# Mutating a minibinder against a Chironomidae MD-2-related lipid-recognition protein

The binder covers a largely hydrophobic surface on an MD-2-related lipid-recognition domain-containing protein from Chironomidae. Phenylalanines on and beside the target's strands adjoin a loop bearing leucine, tryptophan and isoleucine. Against them lies a 69-residue minibinder with an N-terminal loop and two helices.

Target sequence: MQKSLGVLILLALFHNGSCILTKMACRTSGNGTCVDPFCFVTPVNEKSNAANFGCGKLTRPLNKVQVKQQFYFKFFQSYIPFNIFPEVEWCSFVKNPNPFSYFNGIVNALKEKVPGFVHQCPYSGTDLQVKNLILVTSDLALWITGEYKLIYTIYDDIDPKILEVSARGIIKRN

Starting binder: NDFYNFMFGSKEGARQFLRFIRERLDEYKEYLEENADDDGDDDEYEEYKEEIEEFEEAFDEFEELLDAQ

Predicted starting complex, target first:
């Protein structure tokens, strides 16, 4: 019976809709910490795209890095911020995760879908690269159907914008 | 799944946002009614009405999902 229930849950998630990443953009401060920043979307199938983002190279090791998340919901012509999350220091979080943090969602998705990306600091060289990240509706189960913009900003005491990743996507439930 | 939710992993947080956005939608509907041209059958007004309905459906669907938690 557990096997049958698990199959039913998977089928329900498969029939519940899609999460389609439509657009990505990167910005940096230009201070040279993140060399050759990249952000792009690659098609996977009719109902999903893969996210690709990062730095071609980090010019120094990162041992203390703040991560800021900004989530927006599109309401007619405007993007309305709907969550203001506390900033998280990545290196401390990876070393001693807070099991009640909202930040676990993205960290767990990265651990599952981009093996080897999440590791204890320092981050150096080509370590800040995420390729072929595919999110499905089960990852976003309690999101309202609609269009979203997500902005992740990575910075430290030396560089106020090592990498800013902006992503737009559409969640539909069918 | 609460940690994948854009609310602080909280059904109450999700309900608070839903209440907020429905109120904004109601205010927008009132604005459109106050500024509607009585002869206005233009596509812009009808387009806004369709968007309002799509949002109401999305909000109703989301509320049902929250209630099923």
């Amino acid at each position: 019976m557990q096997k049958s229930l698990g199959v039913l849950i998977l089928l329900a998630l498969f029939h519940n809709g899609s999460c389609i990443l439509t657009k990505m953009a990167c910005r940096t401060s230009g201070n040279g910490t993140c060399v050759d920043p990249f952000c792009f979307v690659t098609p996977v199938n009719e109902k999903s795209n893969a996210a690709n983002f990062g730095c071609g190279k980090l010019t120094r090791p990162l041992n203390k890095v703040q991560v800021k998340q900004q989530f927006y919901f599109k309401f007619f012509q405007s993007y309305i911020p709907f969550n203001i999350f506390p900033e998280v220091e990545w290196c401390s979080f990876v070393k001693n995760p807070n099991p009640f943090s909202y930040f676990n969602g993205i960290v767990n998705a990265l651990k599952e879908k981009v093996p080897g990306f999440v590791h204890q600091c320092p981050y150096s060289g080509t370590d800040l690269q995420v390729k072929n990240l595919i999110l499905v509706t089960s990852d976003l189960a309690l999101w309202i159907t609609g269009e979203y913009k997500l902005i992740y900003t990575i910075y430290d005491d030396i560089d106020p914008k090592i990498l800013e990743v902006s992503a737009r996507g559409i969640i539909k439930r069918n | 799944n609460d940690f994948y939710n854009f609310m602080f992993g909280s059904k109450e947080g999700a309900r608070q946002f839903l209440r907020f956005i429905r109120e904004r939608l109601d205010e927008y509907k009132e604005y459109l009614e106050e500024n509607a041209d009585d002869d206005g059958d233009d596509d812009e007004y009808e387009e806004y009405k369709e968007e309002i309905e799509e949002f109401e459906e999305a909000f109703d669907e989301f509320e049902e999902l929250l209630d099923a938690q």

All structures and effects described here are computed, not measured. Mutations always refer to the binder, and each variant is compared with the parent sequence, the best design so far.

## A58N

A58N leaves predicted affinity essentially unchanged. The pose shifts, but asparagine rests against target T145 just as alanine does, suggesting that this helix 2 site accepts a larger, polar side chain. The parent sequence stays.

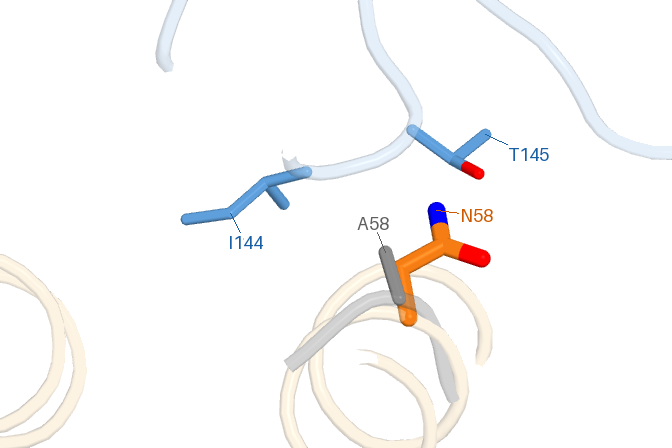
A58N beside target I144 and T145, with the old side chain gray, the new one orange and target residues blue. Only one of the repeated predictions is pictured each time, with dashes for its possible hydrogen bonds; the text follows the consensus of the predictions, so the two can differ.

## E51K+F59I+L65Y

This variant is a poorer predicted binder and cannot be placed reliably on the target. All three sites lie in helix 2, where E51 meets target F76, F59 meets F73 and I144, and L65 grazes R173. Losing the F59 ring may matter, but its effect is not isolated.

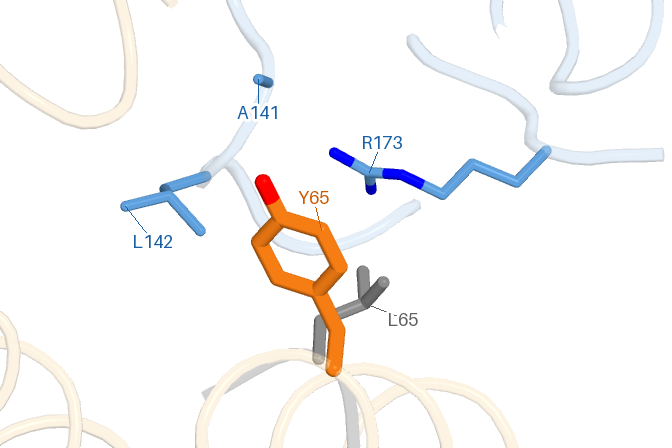
L65Y near target A141, L142 and R173, overlaid on the parent pose.

## F6V+R24Y+E51F

Predicted affinity decreases with F6V+R24Y+E51F, and the binding mode becomes uncertain. In the parent, loop residue F6 touches target F71 and forms a backbone hydrogen bond to N83, while R24 in helix 1 and E51 touch target F75 and F76, respectively. New rings facing these phenylalanines bring no net benefit in this combination.

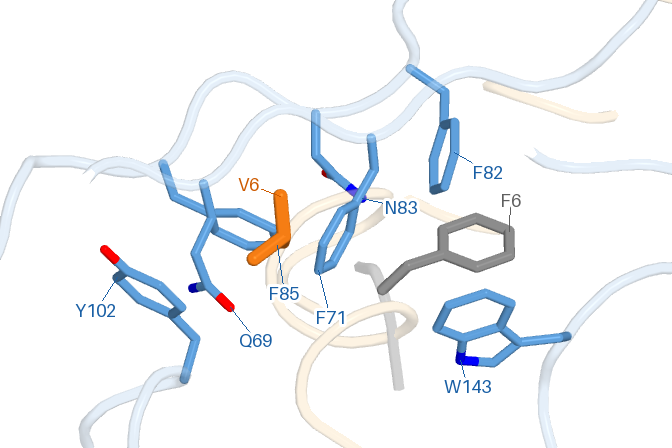
F6V near target F71, F82 and N83, overlaid on the parent pose.

## F62L

F62L is expected to reduce affinity, and no dependable pose emerges. In helix 2, F62 spans target L142, W143 and I144. Leucine remains hydrophobic, so the ring's size or flat shape probably matters.

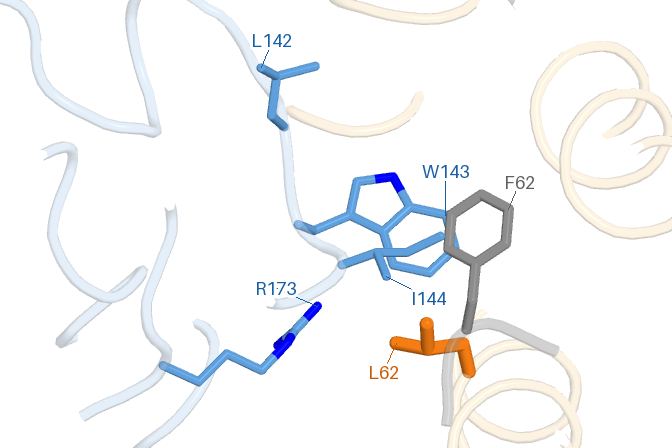
F62L beside target L142, W143 and I144.

## D2S+F6A+F20L

Predicted affinity falls for this variant, whose placement is unclear. Loop residue D2 has no lasting contact, and F20 in helix 1 only brushes target I80. Removing the F6 ring from target F71 is a plausible but unproven cause.

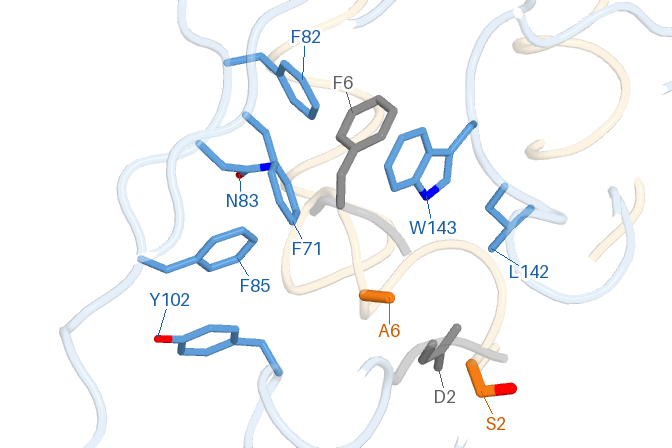
F6A and D2S with target F71, F82 and W143, overlaid on the parent pose.

## Y48A+E61R+Q69Y

These mutations give a poorer predicted binder with no well-defined pose. Neither Y48 in helix 2 nor the binder's terminal Q69 touches the target consistently. E61 in helix 2 lies against target R173, so an arginine there may introduce charge repulsion.

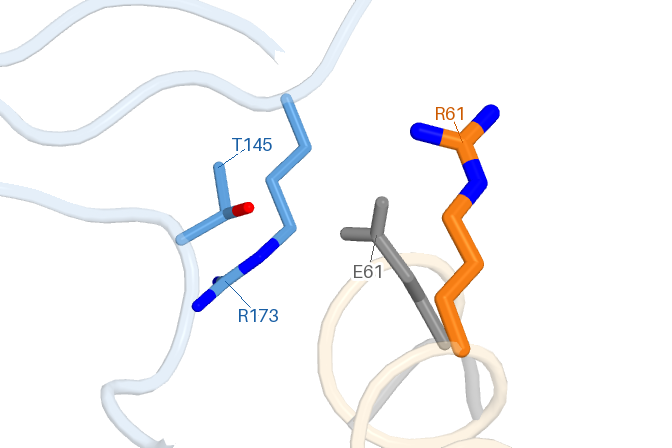
E61R near target T145 and R173, overlaid on the parent pose.

## F8Y

F8Y is expected to enhance affinity. The loop phenylalanine touches target F85, whereas the tyrosine lies against F82, and binder Y4 gains a contact with target L142. Adding a hydroxyl while keeping the ring appears to reseat the loop. This variant becomes the parent sequence.

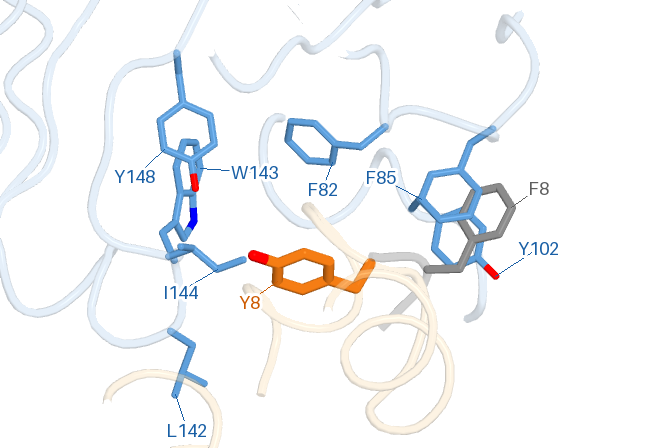
F8Y among target F82, F85, W143 and I144.

## F6M

Predicted affinity holds roughly steady with F6M. F6 now touches target F71 and I106, and methionine keeps the F71 contact. A flexible hydrophobic chain seems an adequate substitute, but the mutation is not carried forward.

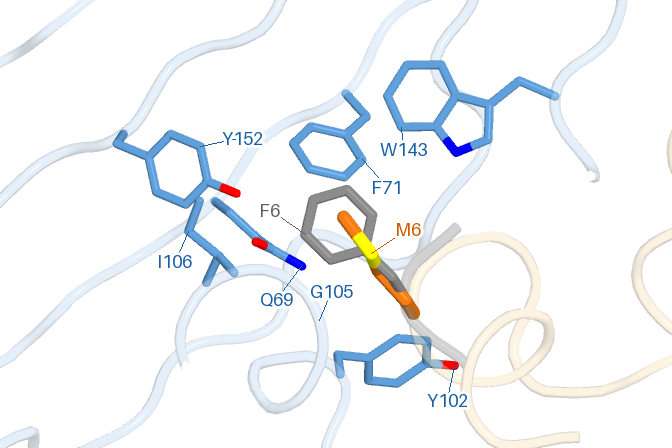
F6M near target F71 and I106.

## F6M+Y28A+E61V

This variant is a much poorer predicted binder, without a trustworthy pose. Since F6M alone is tolerated, suspicion falls on the other two mutations. Y28A removes a helix 1 ring from target F76, and E61V removes a carboxylate that hydrogen-bonds to target T145 and sits against R173.

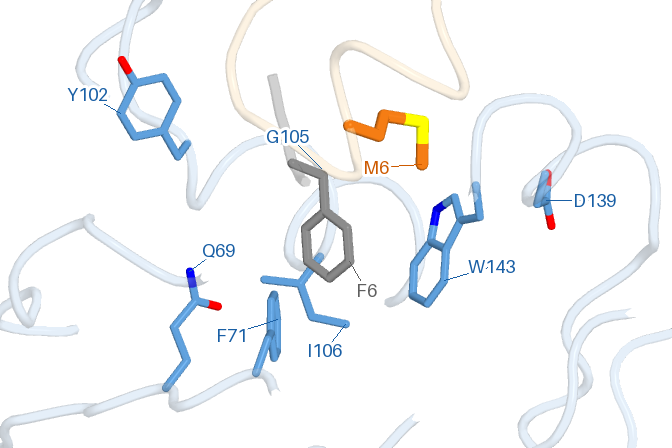
F6M near target F71 and I106, overlaid on the parent pose.

## F3K+Y4N+E61D

Predicted affinity decreases sharply, and the complex is poorly defined. Two loop rings disappear: F3, which meets target D139 and W143, and Y4, which meets L142. Aspartate keeps the charge of E61 but may be too short to reach target T145. Any of these could contribute.

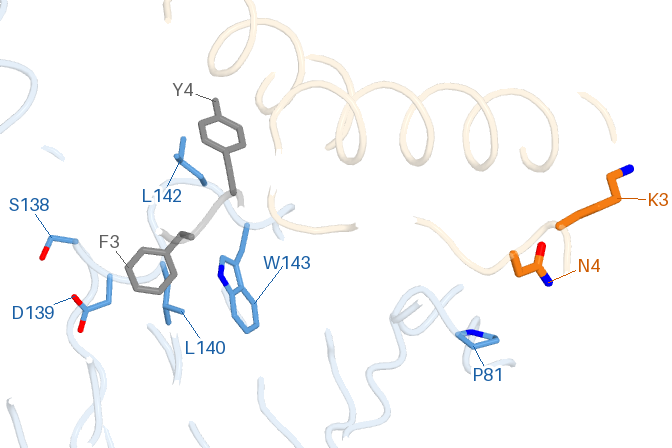
F3K and Y4N near target D139, L142 and W143, overlaid on the parent pose.

## R24Y+F55V+E61Q

R24Y+F55V+E61Q is expected to reduce affinity greatly and yields no reliable placement. F55 in helix 2 contacts target F73, F75 and F76, a spread that valine is unlikely to cover. The variant also replaces R24 against target F75 and neutralizes E61 beside R173, so the cause remains open.

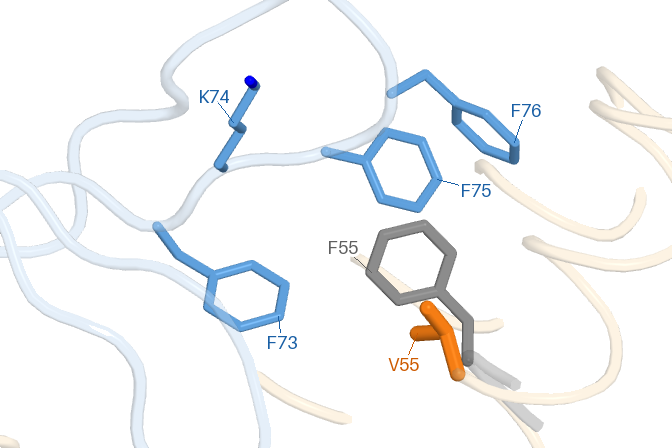
F55V facing target F73, F75 and F76, overlaid on the parent pose.

## F62N

With F62N, predicted affinity drops steeply and the pose is uncertain. A small polar amide probably cannot replace the ring's hydrophobic packing against target L142, W143 and I144.

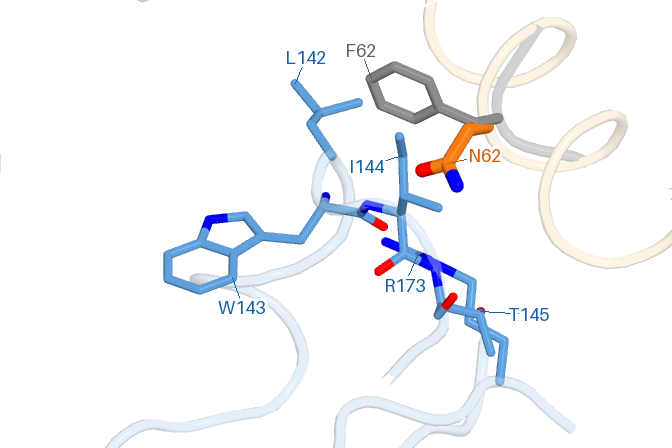
F62N near target L142, W143 and I144, overlaid on the parent pose.

## F62P

F62P makes a far poorer predicted binder, again with no clear pose. Proline removes the same ring from the target's L142–I144 loop and, lacking a backbone NH, may also distort helix 2.

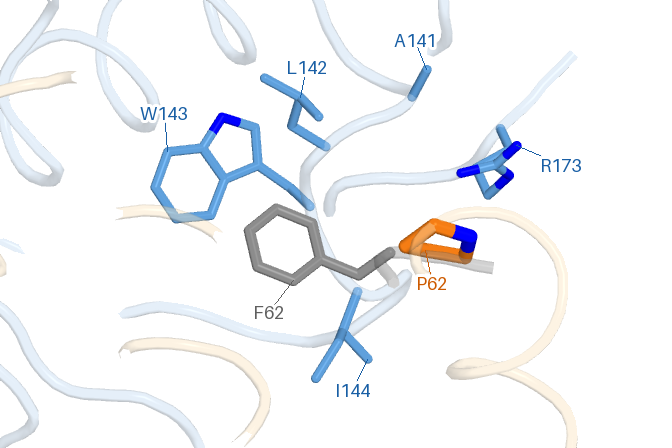
F62P beside target L142, W143 and I144.

## R24K+E61L+F62H

A large decrease in predicted affinity follows, and the binding mode is unresolved. Lysine retains the charge of R24 beside target F75, but leucine cannot reproduce the E61 hydrogen bond to target T145. Histidine offers target L142–I144 a smaller, more polar ring. The other position 62 variants make F62H a likely contributor.

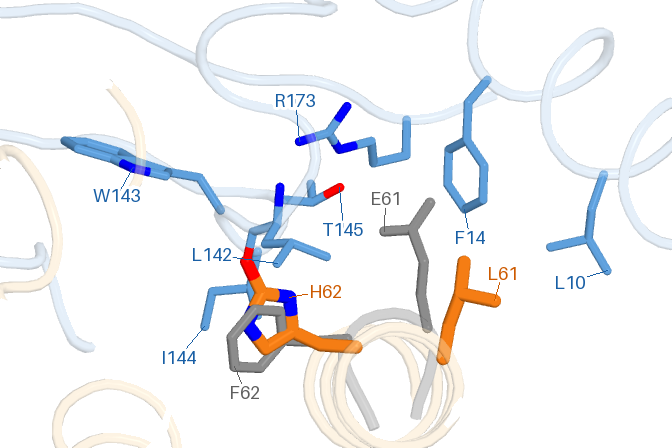
F62H and E61L near target L142, W143, T145 and R173.

## L25I

L25I is expected to reduce affinity substantially, leaving no convincing pose. L25 in helix 1 contacts target F75 and F76. Isoleucine is the same size but branches nearer the backbone, which suggests that this site demands a particular shape.

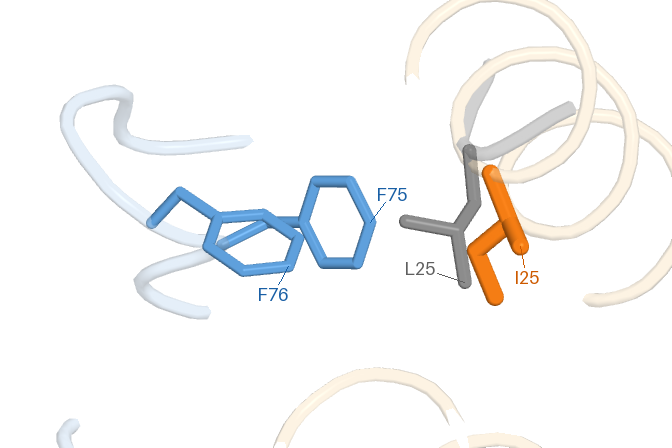
L25I beside target F75 and F76.

## M7A+F17Y+Q69M

Predicted affinity is much lower for this variant, which cannot be positioned with confidence. Loop residue M7 meets target F82 and W143, while binder Q69 only skims L142. F17 in helix 1 meets target F82 and I144, where a hydroxyl might lack a partner. The effects cannot be separated.

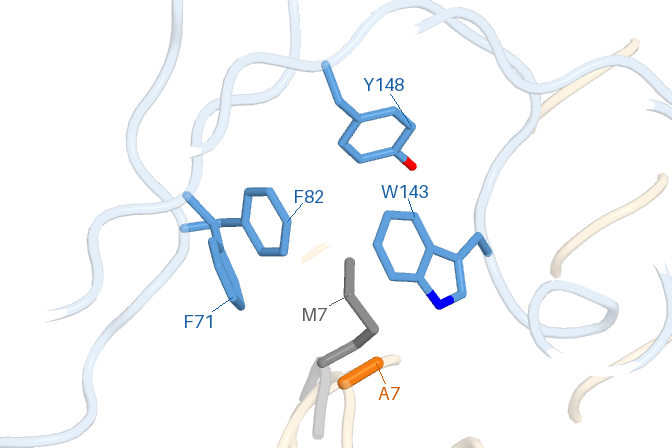
M7A near target F82 and W143, overlaid on the parent pose.

## M7Q+F55Y+E57K

This variant is a better predicted binder. Y55 keeps the contacts with target F73, F75 and F76 and adds hydrogen bonds to the backbone of K74 and F76. Q7 gives up methionine's packing, and position 57 in helix 2 has no persistent contact before or after.

As the pose shifts, binder Y4 moves from target L142 to I84, Y8 gains F85, F17 gains F73, and F6 loses F71. The new hydrogen bonds may explain the improvement, although F55Y is not tested alone. All three mutations enter the parent sequence.

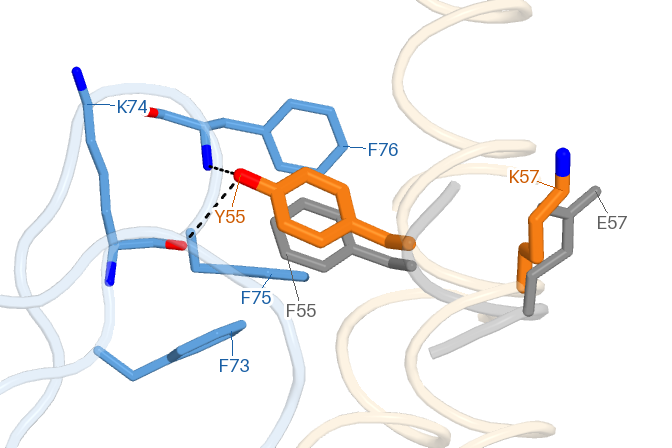
F55Y and E57K with target F73, K74, F75 and F76.

## I21L+Y28E+A58N

Predicted affinity increases with I21L+Y28E+A58N. In helix 1, I21 touches target F73 and F75, whereas L21 touches only F73. Y28 meets only target F76, but E28 reaches F75 too, presumably through its methylene groups. N58 stays against target T145.

Elsewhere, binder F20 gains target I80 and F59 gains F75. A58N was neutral in the starting design, so repacking around helix 1 is a plausible, unproven explanation. All three mutations are kept.

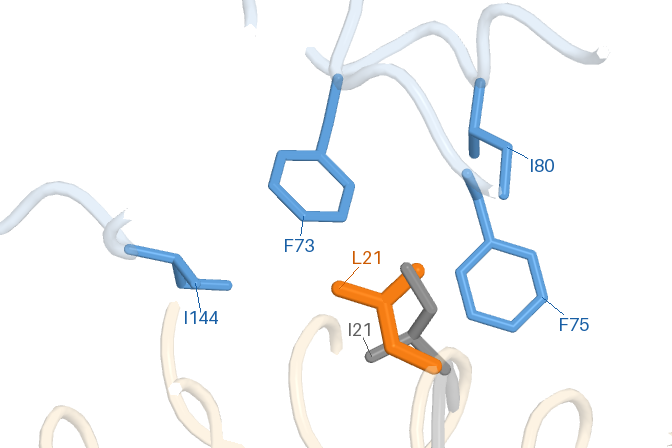
I21L near target F73, F75 and I80.

## What the target favors

The best design combines M7Q+F8Y+I21L+Y28E+F55Y+E57K+A58N. It has a confidently modelled interface and is a far better predicted binder than the starting design.

Final binder: NDFYNFQYGSKEGARQFLRFLRERLDEEKEYLEENADDDGDDDEYEEYKEEIEEYEKNFDEFEELLDAQ

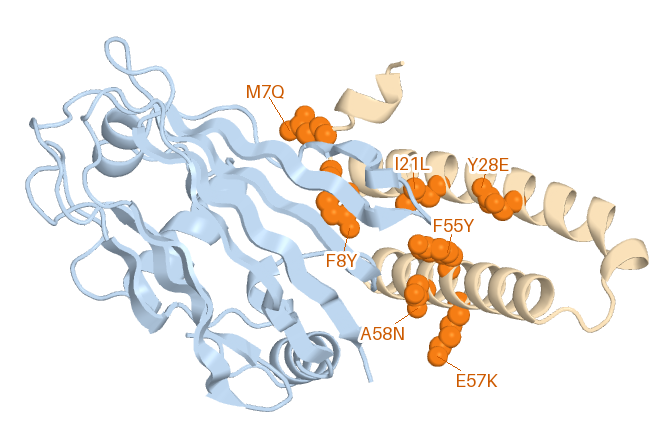
The final complex, with the target pale blue, the binder pale orange and the mutated side chains as orange spheres.

The predictions favor close hydrophobic packing over two patches. Target F73, F75 and F76 are covered by binder residues including L21, L25, Y55 and F59, while F62 lies on target L142–I144, and F17 and F59 bridge the patches. Single mutations argue most directly for phenylalanine at 62 and for leucine over isoleucine at 25.

Tyrosine is favored at binder position 8 and probably at 55, where a ring can both pack and hydrogen-bond. In the final model, Y8 bonds to the backbone of target I144, and Y55 to that of K74 and F76. Glutamate at 61, beside target T145 and R173, also seems worth keeping: every variant replacing it has lower predicted affinity, though each carries other mutations.

There is some latitude at binder position 6, which accepts methionine, and polar residues are accommodated at 7, 28 and 58. The predictions chiefly discourage smaller or more polar residues at 62, branching near the backbone at 25 and, less certainly, removing the rings at 55 and 59.